Antibody Fv variants against a hemerythrin-like protein

The target was a hemerythrin-like domain-containing protein from Sphingomonadaceae.

Target sequence: MNVDALRRQHQDIRVIARSLGEAVSDNSQPRGVGALRWRLARALMEHLALEDGILYPTMQRLPEERHRATALRLQAEIGSTAQTFTTYMTQWTDDRIAREWPVFCTETRALLDALARRIEQEERILYPIADTAARGTPAARAG

Starting Fv, with heavy (HC) and light (LC) chains each numbered sequentially: VH: QITLKESGPTLVKPTQTLTLTCTFSGFSLRIRGNVVSWIRQPPGKALEWLALIFGNGFTFNNPSLKSRLTVTKDTSKNQVVLTMTNMDPVDTATYYCARLDLRMGFDYWGQGTLVTVSS VL: DIQMTQSPSSLSTSVGDRVTITCRASQGIDSDLAWYQQKPGKAPKLLIYEASSLHSGVASRFSGSGSGTDFTFTISSLQPEDVATYFCQQLWALPFTFGQGTKLEIK

All structures and outcomes here were predicted by a model, so they are plausible but have not been checked by experiment.

1. HC Phe54→Tyr added a hydroxyl to a CDR-H2 ring that lay against target Trp38 and Met45. The variant ranked worse than the starting design, which remained the reference. Tyrosine still reached Met45 but no longer met Trp38, suggesting that the ring had shifted to accommodate a polar group in nonpolar surroundings.

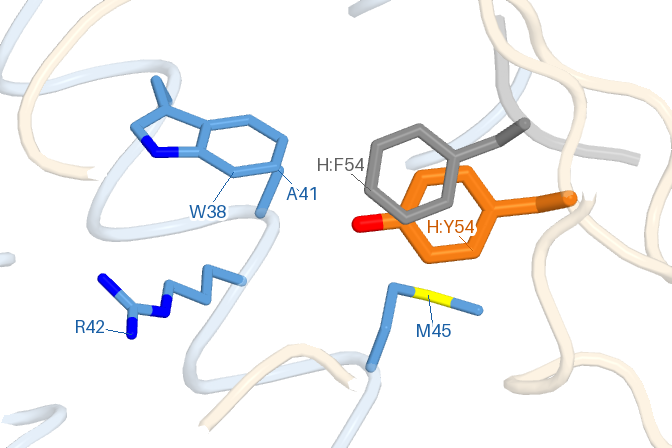
HC Phe54→Tyr, with the old side chain in gray, the new one in orange, and target Trp38, Ala41, Arg42 and Met45 in blue. Throughout, dashed lines are the polar contacts of just the one model drawn; some don't hold up in repeat predictions, and the text doesn't count them.

2. HC Arg32→Lys + HC Gly33→Ala changed neighbors in CDR-H1. The arginine had formed a salt bridge with target Asp52, while the glycine had no consistent partner. Predicted binding was improved, and this variant became the reference. Lysine gave up the salt bridge and only grazed target Met45, but the alanine and HC Asn56 both settled against that methionine. Better coverage of Met45 may have outweighed the lost charge pair, although neither substitution was tested alone.

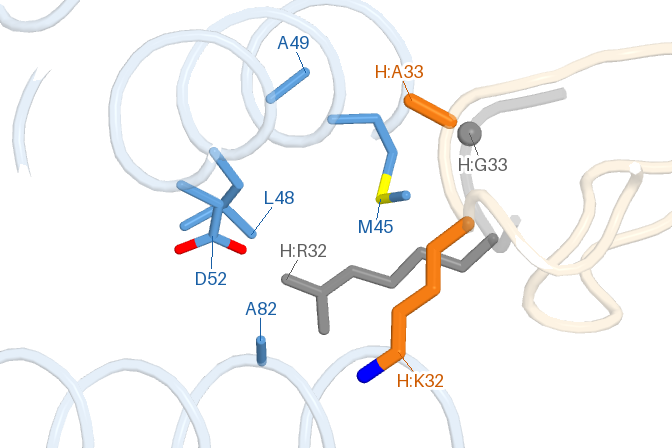
HC Arg32→Lys + HC Gly33→Ala, shown with target Met45, Leu48, Ala49, Asp52 and Ala82.

3. HC Leu102→Arg + LC Asp32→Pro altered residues that both engaged target Arg42. The CDR-H3 leucine had rested on target Arg42 and Glu46, with a backbone hydrogen bond to the former, and the CDR-L1 aspartate had formed a salt bridge with Arg42. The predicted effect was strongly negative. The new arginine kept the backbone bond but packed only against Glu46, proline made no lasting contact, and HC Asn56 left target Met45. Removing a negative charge beside Arg42 while adding a positive one was probably costly, though the separate effects were unresolved.

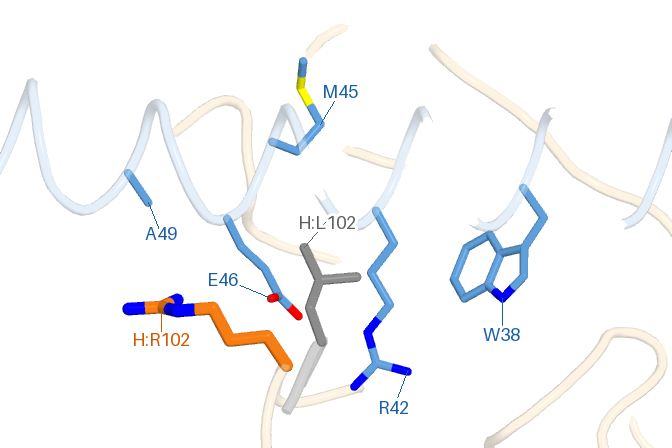
HC Leu102→Arg beside target Trp38, Arg42, Met45, Glu46 and Ala49.

4. HC Gly57→Tyr put a large ring at a CDR-H2 position that had only brushed target Thr90. It ranked far worse than the reference. Tyrosine lay against target Thr86 and made a backbone hydrogen bond to Thr90, but HC Ala33 and HC Asn56 both lost target Met45, and HC Asn56 lost its hydrogen bond to Thr86. The loop may have needed glycine's small size or backbone freedom to position its neighbors.

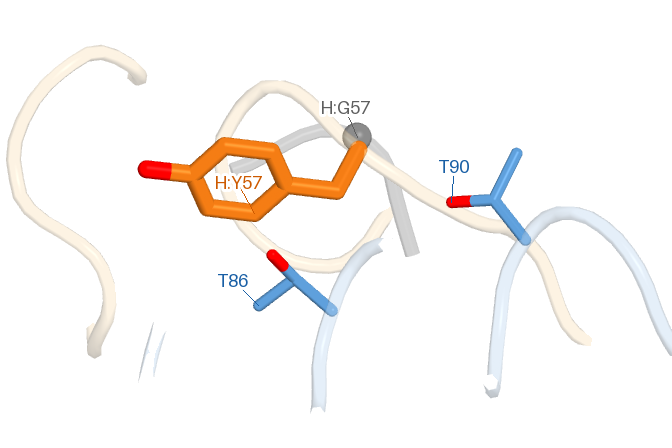
HC Gly57→Tyr with target Thr86 and Thr90.

5. LC Leu94→Pro replaced a CDR-L3 side chain that leaned on target Trp38. Predicted affinity was higher, and the substitution was carried into the reference. Proline kept the Trp38 contact, while HC Asn56 slipped away from target Met45, so the contacts alone did not explain the gain. Proline might have stiffened the loop while still offering the indole a nonpolar surface.

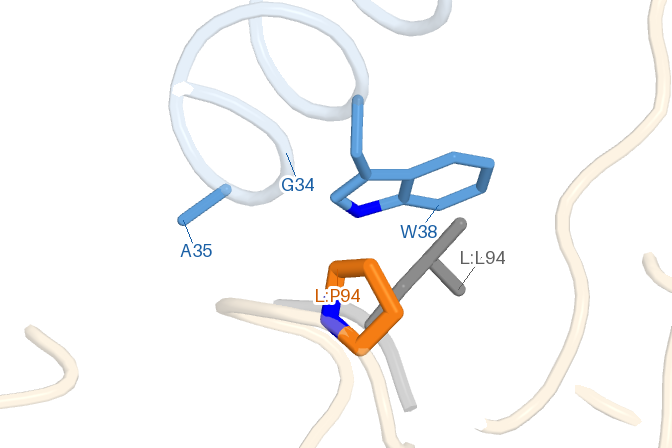
LC Leu94→Pro near target Gly34, Ala35 and Trp38.

6. LC Pro94→Gln + LC Phe96→Ile exchanged CDR-L3 residues that both sat against target Trp38. The pair was disfavored by the calculation. Glutamine maintained contact with the tryptophan, whereas isoleucine hardly reached it. Looser packing around the indole, the loss of proline's rigidity, or both could have been responsible.

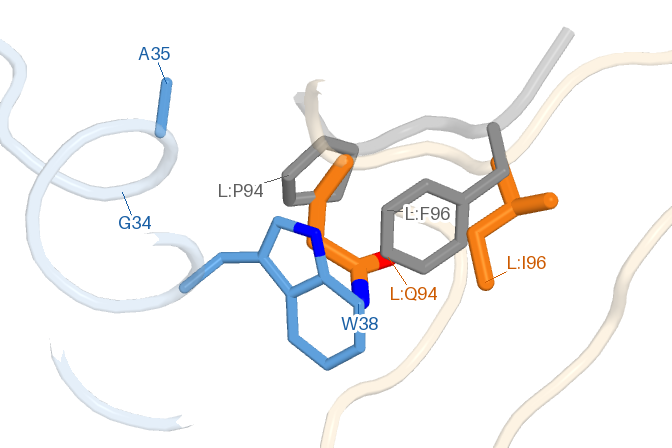
LC Pro94→Gln + LC Phe96→Ile near target Gly34, Ala35 and Trp38.

7. HC Leu102→Met + LC Pro94→Phe kept both sites hydrophobic. In the reference, the leucine touched target Arg42, Met45 and Glu46, and the proline touched target Trp38. Predicted binding was sharply reduced. Methionine retained only its packing and backbone bond with Arg42. Phenylalanine reached target Met89 as well as Trp38, and LC Trp92 gained target Ala35, but HC Leu52 and HC Phe60 lost Trp38 and HC Phe58 lost target Ala41. The larger ring may have crowded the heavy chain away, although the methionine could also have contributed.

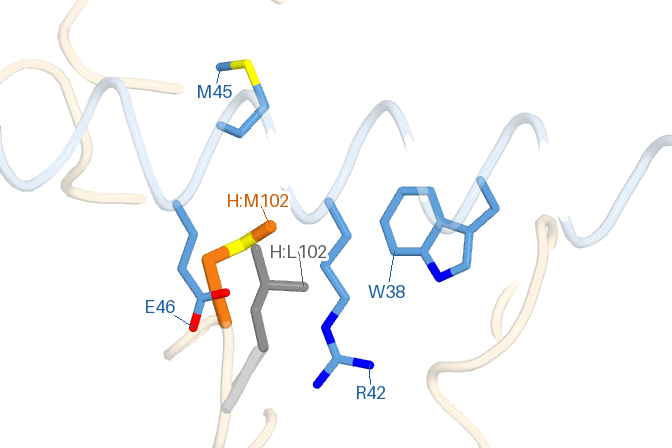
HC Leu102→Met with target Trp38, Arg42, Met45 and Glu46.

8. LC Phe96→Leu swapped an aromatic neighbor of target Trp38 for an aliphatic one. Predicted binding was essentially unchanged, and the reference kept phenylalanine. Leucine also packed against the tryptophan, so an aromatic ring seemed dispensable here, provided a nonpolar side chain reached the indole.

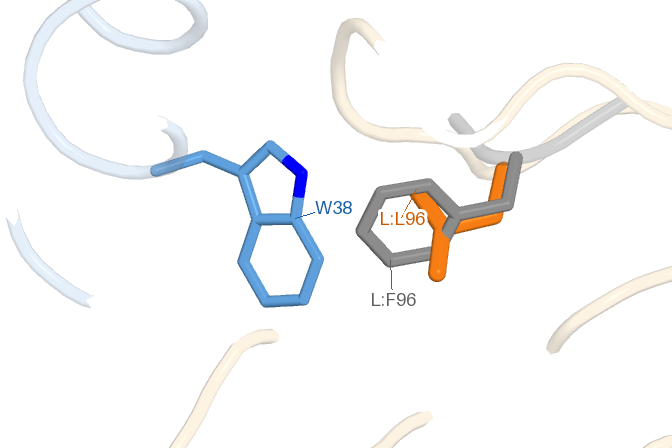
LC Phe96→Leu next to target Trp38.

9. HC Phe58→Trp enlarged a CDR-H2 ring nestled among target Ala41, Met45, Phe85, Thr86 and Met89. The predicted effect was negative. Tryptophan kept most of that packing and hydrogen-bonded to Thr86, but it lost Met89, and the bond between HC Asn56 and Thr86 disappeared. Phenylalanine probably matched the shape of this largely hydrophobic patch more closely.

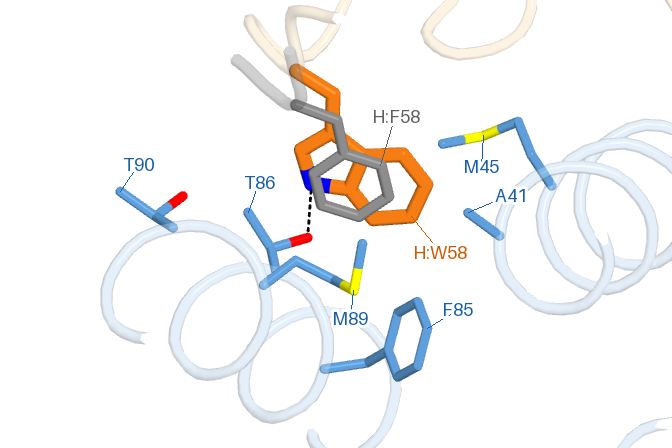
HC Phe58→Trp among target Ala41, Met45, Phe85, Thr86, Met89 and Thr90.

10. HC Ile31→Thr changed a CDR-H1 residue that had no persistent contact with the target. The variant ranked about level with the reference and was not retained. Threonine did not engage the target either, which likely explained why the added polarity mattered so little.

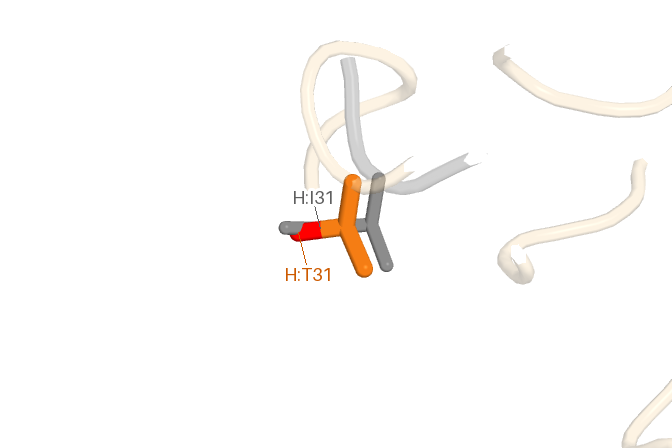
HC Ile31→Thr, with no target residue near enough to be drawn.

11. HC Leu52→Met placed a longer, unbranched side chain at a CDR-H2 site bordering target Trp38. Predicted affinity was lower. Methionine touched the same residue, so the contacts offered no clear cause. Leucine's branched, less flexible shape may have fitted the indole more snugly.

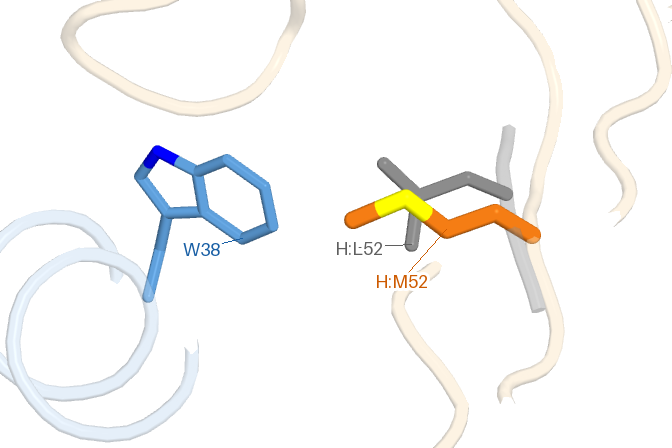
HC Leu52→Met next to target Trp38.

12. HC Leu102→Val shortened the side chain that spanned target Arg42, Met45 and Glu46. The calculation disfavored it. Valine preserved the backbone hydrogen bond to Arg42 and the packing against Arg42 and Glu46, but fell short of Met45. With no accompanying substitution, this round suggested that leucine's reach mattered in addition to the backbone bond.

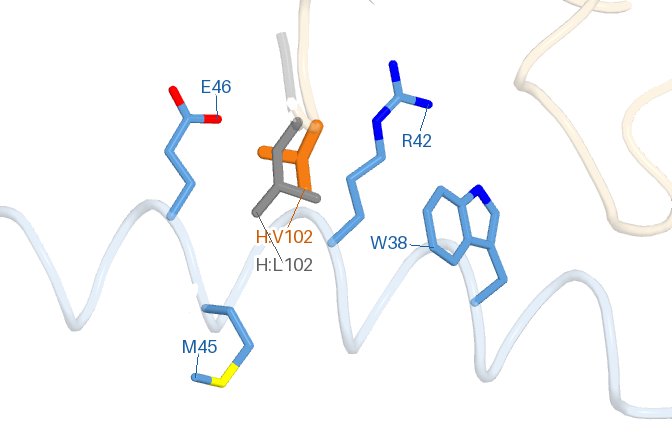
HC Leu102→Val with target Trp38, Arg42, Met45 and Glu46.

13. LC Phe96→Arg introduced a charge where the phenyl ring had met target Trp38. Predicted affinity was much lower. Arginine still lay against the tryptophan, so no lost contact accounted for the drop. Since leucine had been tolerated in round 8, the likely cost was burying a charged group in a hydrophobic cluster.

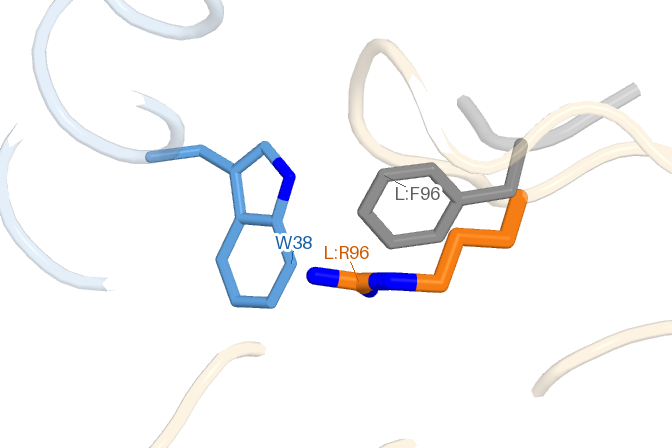
LC Phe96→Arg beside target Trp38.

14. HC Arg103→Gln removed a charge from a CDR-H3 residue that only skimmed target Arg42 and Glu46. The predicted effect was roughly neutral, and arginine stayed in the reference. Glutamine made the same glancing contacts, implying that the charge had contributed little despite the nearby glutamate.

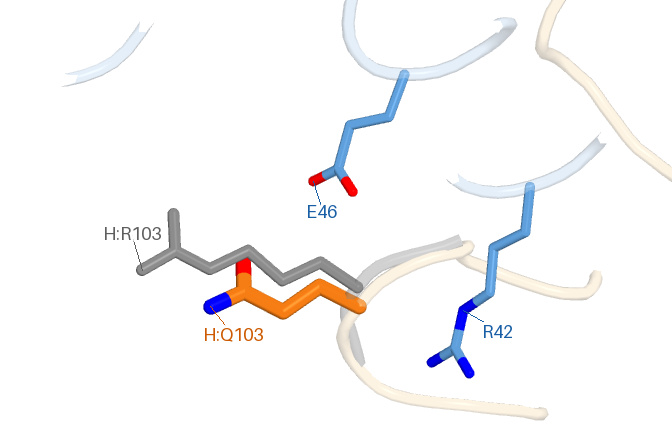
HC Arg103→Gln with target Arg42 and Glu46.

15. HC Leu52→Arg replaced the leucine adjoining target Trp38 with a long, basic residue. This variant ranked far worse. Arginine remained in contact with Trp38, but HC Phe58 came away from target Met45. Methionine had already been disfavored here, and arginine probably added a buried charge to a poorer fit, disturbing the adjacent packing.

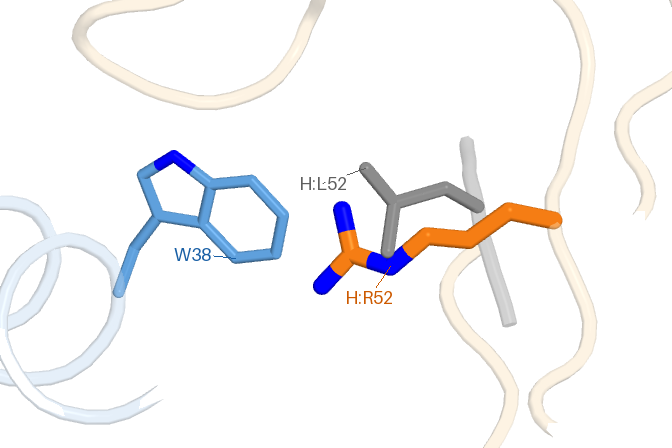
HC Leu52→Arg beside target Trp38.

16. HC Asn56→Ala trimmed a CDR-H2 residue that both touched and hydrogen-bonded to target Thr86. The predicted effect was positive, making this the new reference. Alanine stayed against Thr86 without the hydrogen bond, and no added contact explained the gain. The bond may not have repaid the cost of stripping water from the asparagine amide.

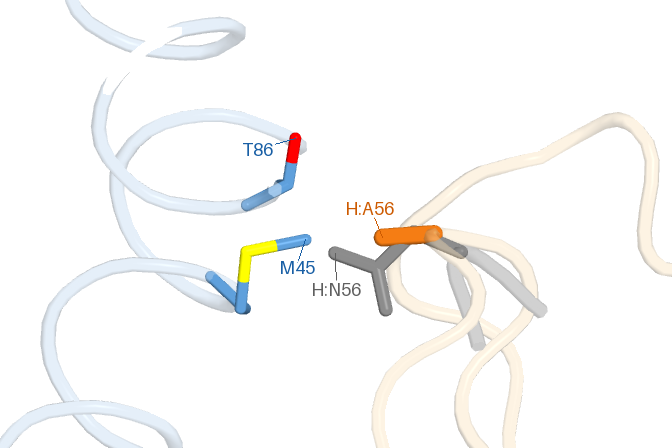
HC Asn56→Ala near target Met45 and Thr86.

17. HC Ala56→Thr + HC Leu102→Trp enlarged the alanine resting on target Thr86 and the leucine lying across target Arg42, Met45 and Glu46. Predicted binding was reduced. Threonine touched both Met45 and Thr86, HC Phe54 gained target Ala41, and HC Lys66 formed a salt bridge with target Asp95. Tryptophan kept the backbone bond to Arg42 and both packed against and hydrogen-bonded to Glu46, but no longer covered Arg42 or Met45. That loss may have outweighed the gains, although the cost could not be assigned to either substitution.

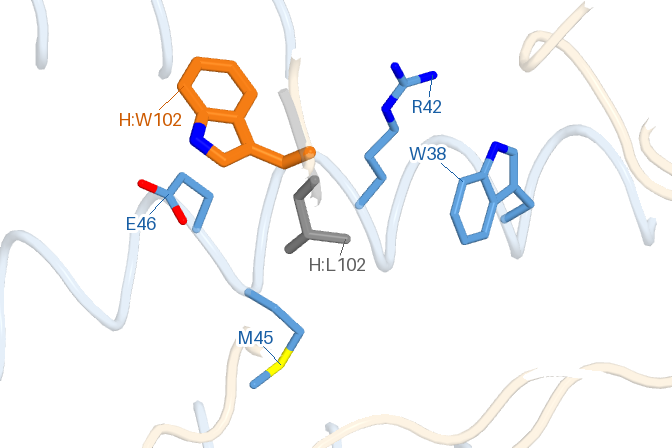
HC Leu102→Trp with target Trp38, Arg42, Met45 and Glu46.

The best design overall was the reference from round 16, carrying HC Arg32→Lys + HC Gly33→Ala + HC Asn56→Ala + LC Leu94→Pro. It ranked far better than the start, and its interface was predicted with confidence.

Final sequence: VH: QITLKESGPTLVKPTQTLTLTCTFSGFSLRIKANVVSWIRQPPGKALEWLALIFGAGFTFNNPSLKSRLTVTKDTSKNQVVLTMTNMDPVDTATYYCARLDLRMGFDYWGQGTLVTVSS VL: DIQMTQSPSSLSTSVGDRVTITCRASQGIDSDLAWYQQKPGKAPKLLIYEASSLHSGVASRFSGSGSGTDFTFTISSLQPEDVATYFCQQLWAPPFTFGQGTKLEIK

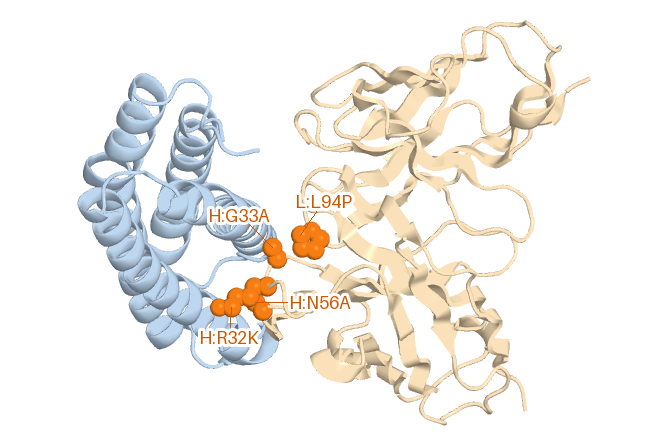
The whole final complex, with the target in pale blue, the binder in pale orange and the side chains that differ from the start as orange spheres.

The predictions favored a binder that enclosed target Trp38 and Met45 in closely fitting nonpolar side chains. Trp38 was surrounded by HC Leu52, Phe54, Phe60 and Leu100, together with LC Pro94 and Phe96. Among the residues tried, the calculation preferred leucine at HC 52, phenylalanine at HC 54 and proline at LC 94, and accepted either phenylalanine or leucine at LC 96. Met45 was covered by HC Ala33, Phe54, Phe58 and Leu102, with HC Phe58 extending to target Phe85, Thr86 and Met89. Beside that ring, small residues ranked best: alanine at HC 56 and glycine at HC 57.

Target Arg42 provided the polar anchor in the model, through a salt bridge with LC Asp32 and backbone hydrogen bonds from HC Leu102 and LC Leu91. Every variant that replaced HC Leu102 ranked worse, although only valine was tested alone, and the acid at LC 32 was never changed in isolation. HC 31 and HC 103 lay outside this core and tolerated the polar replacements tried.

The predictions argued most strongly against arginine in the cluster around target Trp38 and a bulky residue at HC 57, and also against enlarging the rings at HC 54 and HC 58. Variants that gained hydrogen bonds or a salt bridge still ranked worse when they gave up established packing, so the calculation favored preserving the hydrophobic fit ahead of adding polar contacts.